Nanobody design against an EthD domain-containing protein

The target, an EthD domain-containing protein from Alphaproteobacteria: MFKAVCLLKRRPGMSFEEFVEYYETNHRKLGEKWLNGPTRYVRRYLHPVNNPVSGETPELDYDVLTEMWFETREAFDVAMAALSRPEAAQEILEDEVKLFDRSKISLCWIEERESDLR

The starting nanobody: EVQLVESGGGLVQPGGSLRLSCVGSGRGFRNLSVGWYRQAPGQEPEFLARISYAEITFYADSVKGRFTISRDLAKSTVYLQMDYLKPEDTAVYYCNAVMVFLALDAWGQGTQVTVSS

Computed backbone of the complex, before any changes:
């Protein structure tokens, strides 16, 4: 299993509620249309916890972790190549500008270490 | 910040060959999908070819079999080999780099290709 994650912040001037609504009603559908062969496509929205020492709820650098899972690294590479085709790239890139703070977009892959809690 | 510089354009006779280069600067160029477009005066840009960071390639039907895209990661360069050139291939050729999940869409300045007898 190959697990990729985008770390994403809403664009300036957008509320968290507006961000979630737009992502789930518009941008998610573009991902479903163009992303080839994921086994999972998940938006994990982050809600910060009040810090009892400072008394503040922090402004996180990211609002959402968008995970995309693939059977293999090769399947991920094929999917990324398909997204770079002009018709897909144009539609997705244009929508990303409406939704995300471009200075805070990060892409990485996940290495997991799981504890046995039996 | 990604910057792209095309080179290798010029005058060539019909049936001739030319190799265009797109040199990328900036960290992460190796992770980008890079493609070639062309634009003749008064026309919309036409997609020609694209190569992903994993070297997966796509070609427009109009150039399949005549044009070959490749990349040299060590030189941060993407090439377009153009064979059997025709007068209708005359245009300004642009390279473009994209990374969909990073909202990146960068263009070079263009290089002129003229196919004339």
């Amino acid at each position: 299993m190959f697990k990729a994650v985008c770390l994403l912040k809403r664009r300036p001037g957008m509320s968290f509620e507006e961000f979630v609504e737009y992502y789930e009603t518009n941008h998610r559908k573009l991902g479903e249309k163009w992303l080839n062969g994921p086994t999972r496509y998940v938006r994990r929205y982050l809600h910060p916890v009040n810090n009892p020492v400072s008394g503040e709820t922090p402004e996180l650098d990211y609002d959402v972790l968008t995970e995309m899972w693939f059977e293999t690294r090769e399947a991920f590479d094929v999917a990324m190549a398909a997204l770079s085709r002009p018709e897909a790239a144009q539609e997705i890139l244009e929508d990303e500008v409406k939704l995300f703070d471009r200075s805070k977009i990060s892409l990485c892959w996940i290495e997991e270490r799981e504890s046995d809690l039996r | 910040e990604v910057q792209l510089v095309e080179s290798g354009g010029g005058l060539v006779q019909p049936g001739g060959s030319l190799r265009l280069s797109c040199v990328g600067s900036g960290r992460g160029f190796r992770n980008l999908s890079v493609g070639w477009y062309r634009q003749a005066p008064g026309q919309e840009p036409e997609f020609l070819a694209r190569i992903s960071y994993a070297e997966i390639t796509f070609y427009a039907d109009s150039v399949k079999g005549r044009f070959t895209i490749s990349r040299d990661l060590a030189k941060s360069t993407v090439y377009l080999q153009m064979d059997y050139l025709k007068p209708e291939d005359t245009a300004v050729y642009y390279c473009n780099a994209v990374m969909v999940f990073l909202a990146l869409d960068a263009w070079g300045q263009g290089t002129q290709v003229t196919v004339s007898s």

The site is a helical stretch of the target, roughly R73 to E96, together with strand residues C6, M68, S106 and L107 and loop residues R102 and I105. The nanobody's CDR2 lies along target D77 to R85, while CDR3 reaches a hydrophobic patch around target M80 and L83.

Every structure and binding effect here is computed, not measured. Numbering runs sequentially along each chain, without an antibody scheme. Mutations are always in the binder, and each design is compared with the parent, the best design so far.

1. What does V98L/A103S/D105E do to CDR3, where V98 touches target S84, A103 meets R102 and D105 meets L93? The modelled interface improves, and this design becomes the parent. L98 stays against target S84, and E105 only grazes L93. S103 hydrogen-bonds to target E96 and R102. A small hydroxyl between these charged residues is a plausible source of the gain, though the mutations are not separated.

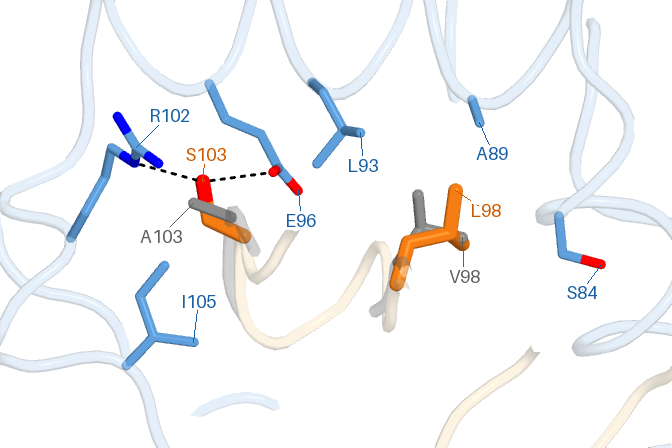
Binder mutations A103S and V98L near target S84, E96 and R102, with old side chains gray, new ones orange and target residues blue. In every panel, a dashed line is a polar contact in that particular model; only those that persist from model to model count as bonds in the text.

2. Binder A54 rests against target D77, F58 against A81 and R85, and S103 bonds to E96 and R102, so how does A54S/F58Y/S103A fare? The calculation disfavors it. S54 keeps its contact, and Y58 adds a hydrogen bond to the backbone of target A82. A103 keeps a backbone bond to target R102 but has no hydroxyl to offer, a loss that may outweigh the new bond.

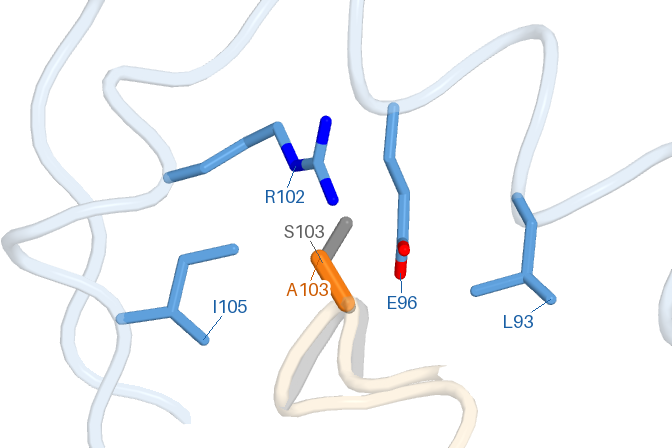
S103A beside target E96 and R102.

3. What follows from V34L/E55G/F101L, given that V34 and E55 make no steady target contact and F101 sits among target C6, M68, M80, L83 and L107? It is predicted to strengthen binding and becomes the parent. L34 and G55 remain off the interface. L101 touches the same residues as the ring did, and binder L102 now reaches target L107. The smaller, flexible leucine may let the loop settle better, although the other mutations could contribute.

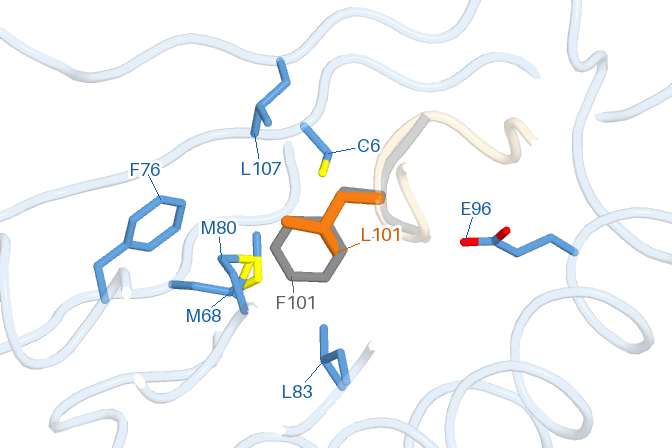
F101L among target C6, M68, M80, L83 and L107.

4. How does I56P/F58Q/S103Y do, replacing I56 against target V78 and A81, F58 against A81 and R85, and the serine bonded to E96 and R102? The modelled interface deteriorates sharply. No reliable pose emerges, so new contacts cannot be read. Proline may distort CDR2, glutamine gives up a hydrophobic face, and tyrosine may crowd the serine's niche.

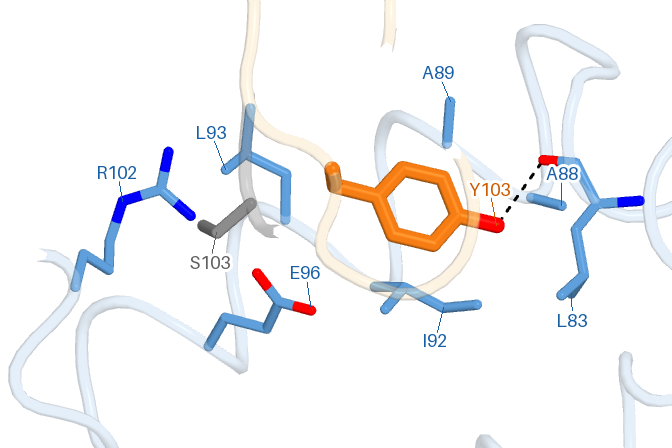
S103Y with target L93, E96 and R102.

5. Binder R50 bonds to the backbone of target S84, L101 occupies the hydrophobic patch, and L102 touches I105, S106 and L107; what happens with R50Y/L101Y/L102F? Predicted binding weakens greatly. Y50 meets target A81 and bonds to S84, and Y101 keeps the leucine's neighbours, but F102 retains only L107. Placing a hydroxyl in a nonpolar patch and losing contact beside it may both be costly.

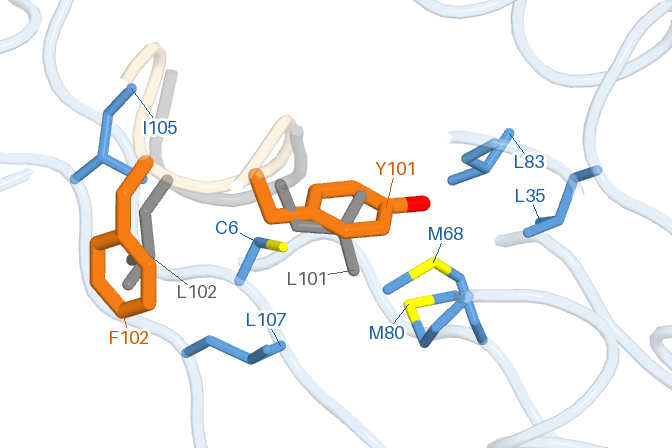
L101Y and L102F near target M68, M80, I105 and L107.

6. What is the effect of F58G/E105D, where F58 covers target A81 and R85 and E105 touches L93? This design is strongly disfavored by the calculation, which finds no dependable pose. Aspartate at binder 105 was compatible with a pose in the starting design, so removal of the ring is the likelier cause.

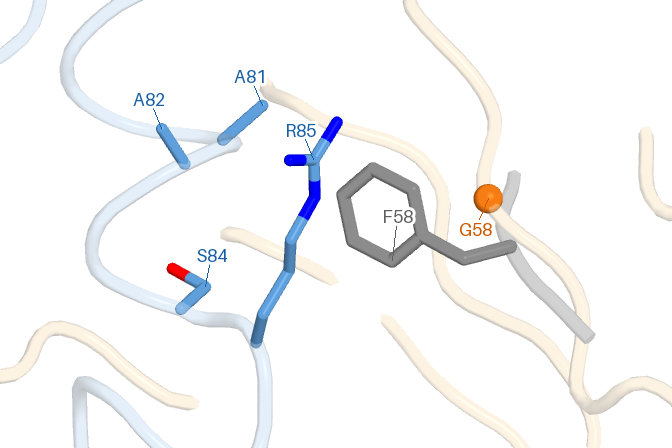
F58G beside target A81 and R85.

7. In CDR1, N31 has no steady target contact and S33 now only brushes target S84, so what comes of N31D/S33D? The calculation favors it, making it the parent. D31 stays off the interface, D33 sits against target S84, and binder V100 regains contact with L83. Closer packing may explain the gain; neither aspartate forms a salt bridge with the target.

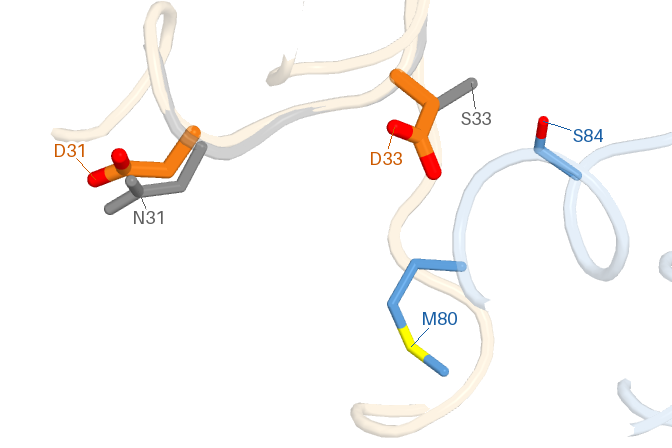
S33D and N31D, with target M80 and S84.

8. How does the model respond to D33Y/S103Y, with D33 against target S84 and S103 bonded to E96 and R102? Binding is predicted to weaken severely, and the pose becomes uncertain. Both positions probably lack room for a large ring. Design 4 also carries Y103, but neither design tests it alone.

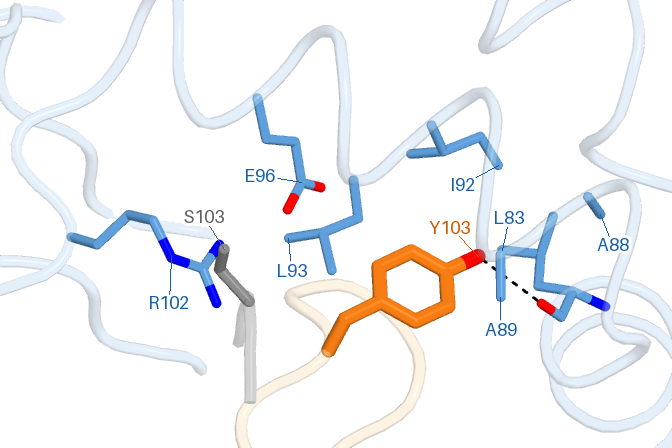
S103Y near target L93, E96 and R102.

9. What about D33S/F58D/S103A, which alters the partners of target S84, of R85 (now the only contact of F58), and of E96 and R102? The modelled interface deteriorates. D58 forms a salt bridge with target R85, but S33 hardly reaches S84 and A103 loses the serine's hydrogen bonds. The new ion pair apparently cannot offset the losses.

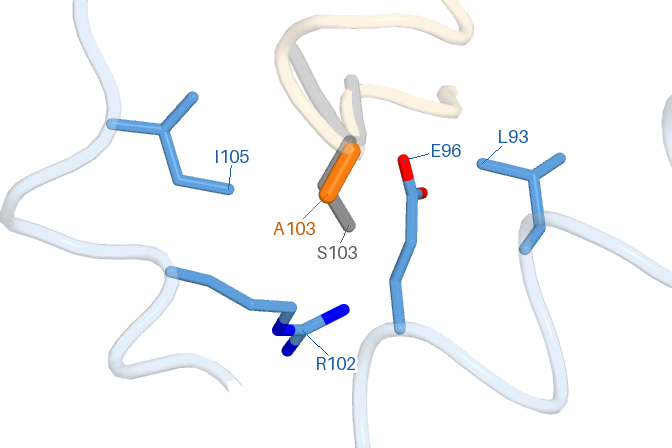
S103A next to target E96 and R102.

10. With F58 against target R85 and L101 in the hydrophobic patch, where does F58Y/L101F lead? To weaker predicted binding. Y58 adds contact with target P86 and F101 keeps the leucine's partners, but binder V100 loses target L83 and binder L102 loses L107. As in design 3, leucine at 101 seems to seat its neighbours better, though Y58 may share the cost.

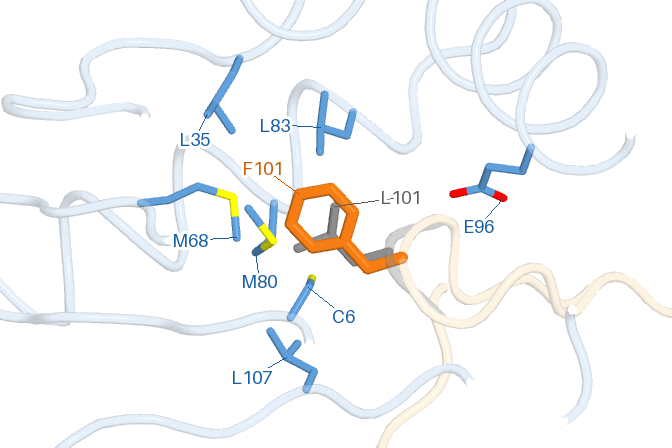
L101F among target C6, M68, M80, L83 and L107.

11. Binder R50 bonds to the backbone of target S84, Y53 bonds to D77 while touching M80, and F58 meets R85; how does R50G/Y53F/F58Y compare? It is disfavored by the calculation. G50 makes no steady contact, F53 trades target D77 for F76, and binder V100 loses L83. Y58 bonds to target S84, but this probably does not replace the two polar anchors removed.

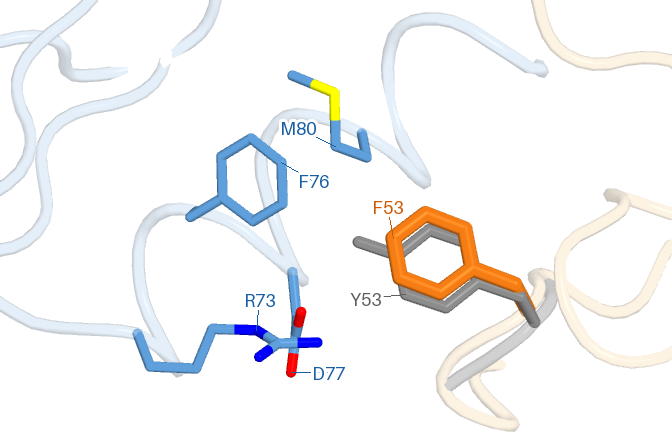
Y53F near target F76, D77 and M80.

12. What does F58W/L102I/S103R bring, when F58 touches target R85, L102 spans I105 to L107, and S103 bonds to E96 and R102? The modelled interface deteriorates badly. W58 keeps target R85 and binder D33 gains a bond to S84, but I102 holds only I105. R103 touches more of the target, yet loses the hydrogen bonds and puts a positive charge near target R102. Repulsion and the poorer fit of isoleucine are both plausible causes.

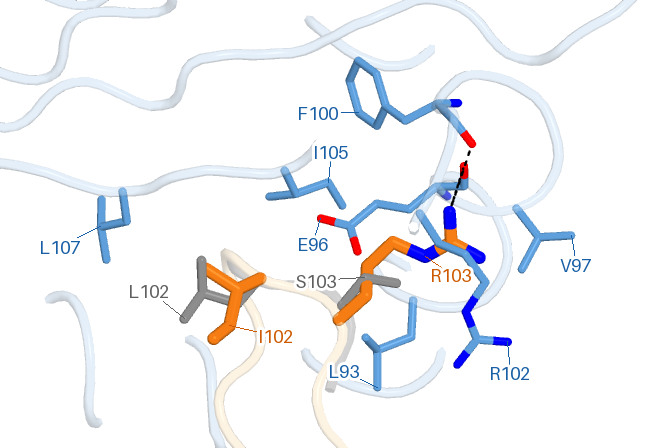
S103R and L102I near target E96, R102, I105 and L107.

13. How does CDR3 take L101W/S103P, at the leucine in the hydrophobic patch and the serine bonded to target E96 and R102? A large drop in binding is predicted. W101 keeps only target M80 and L107, and P103 merely touches R102. Binder V100 also loses target A89, and binder L102 loses I105 and S106. A bulky ring and a rigid proline probably push the loop out of place.

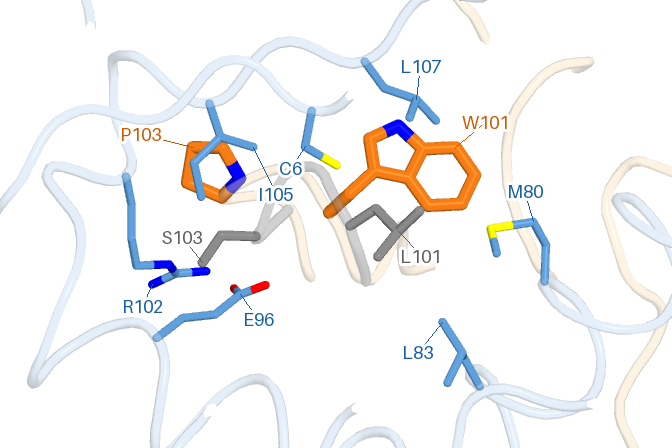
L101W and S103P near target M80, R102 and L107.

14. What results from D33S/A54S/L101F, where D33 meets target S84, A54 meets D77 and L101 fills the patch? The calculation strongly disfavors it. F101 loses target M80, but S54 stays against D77, S33 bonds to S84, and binder F58 and S103 gain contact with target A81 and the R102 backbone bond respectively. These contacts do not explain so large a decline.

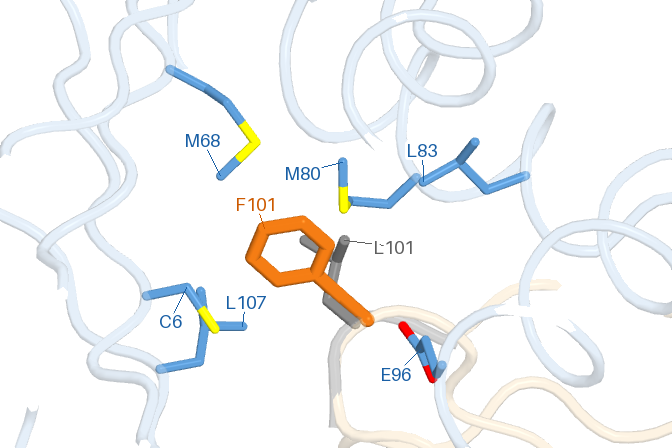
L101F with target C6, M68, M80, L83 and L107.

15. Binder S52 lies against target A81, L98 against S84, and S103 bonds to E96 and R102, so what does S52E/L98Y/S103N do? Predicted binding falls steeply, with no trustworthy pose. Every replacement is larger, so crowding is a reasonable guess, but it cannot be assigned to one position.

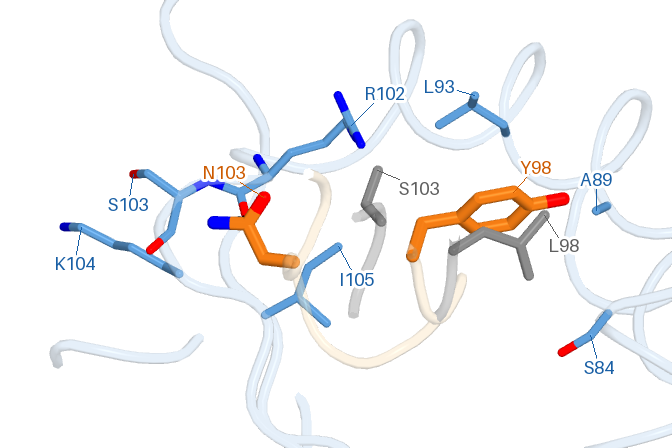
S103N and L98Y near target S84, L93 and R102.

16. What happens with S52K/F58S, changing the residues against target A81 and R85? The modelled interface deteriorates drastically, and no pose is well defined. Lysine may be too long for a spot so near the helix, while serine gives up the ring's packing.

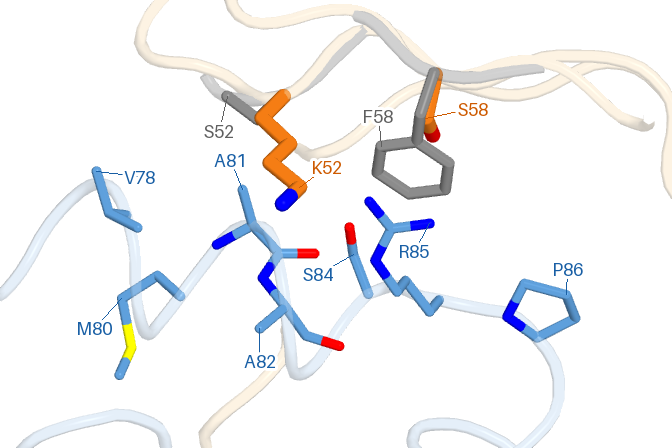
F58S and S52K near target A81 and R85, with the variant laid onto the parent's pose.

The best overall is design 7, carrying N31D/S33D/V34L/E55G/V98L/F101L/A103S/D105E. The calculation strongly favors it over the start and predicts its interface with confidence.

Its sequence: EVQLVESGGGLVQPGGSLRLSCVGSGRGFRDLDLGWYRQAPGQEPEFLARISYAGITFYADSVKGRFTISRDLAKSTVYLQMDYLKPEDTAVYYCNALMVLLSLEAWGQGTQVTVSS

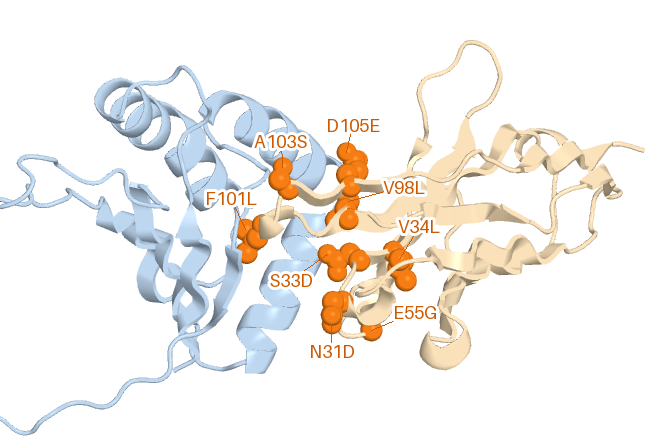
The final complex, with the target pale blue, the binder pale orange and side chains that differ from the start as orange spheres.

The predictions favor a CDR3 with compact hydrophobic side chains: binder V100 against target L83, A89 and I92, L101 in the patch formed by C6, M68, M80, L83 and L107, and L102 along I105 to L107. Beside them, they favor a small hydrogen-bonding serine at binder 103, between target E96 and R102.

Along the helix, the favored binder has D33, R50 and L98 around target S84, Y53 bonded to D77, small residues at 52 and 54, I56 against V78 and A81, and phenylalanine at 58 against R85. Because mutations always come in groups, each preference is an inference. The calculation disfavors designs that put rings back at 101, replace L102, S103 or F58, or place long charged side chains at 52, and an added hydrogen bond or salt bridge does not rescue them.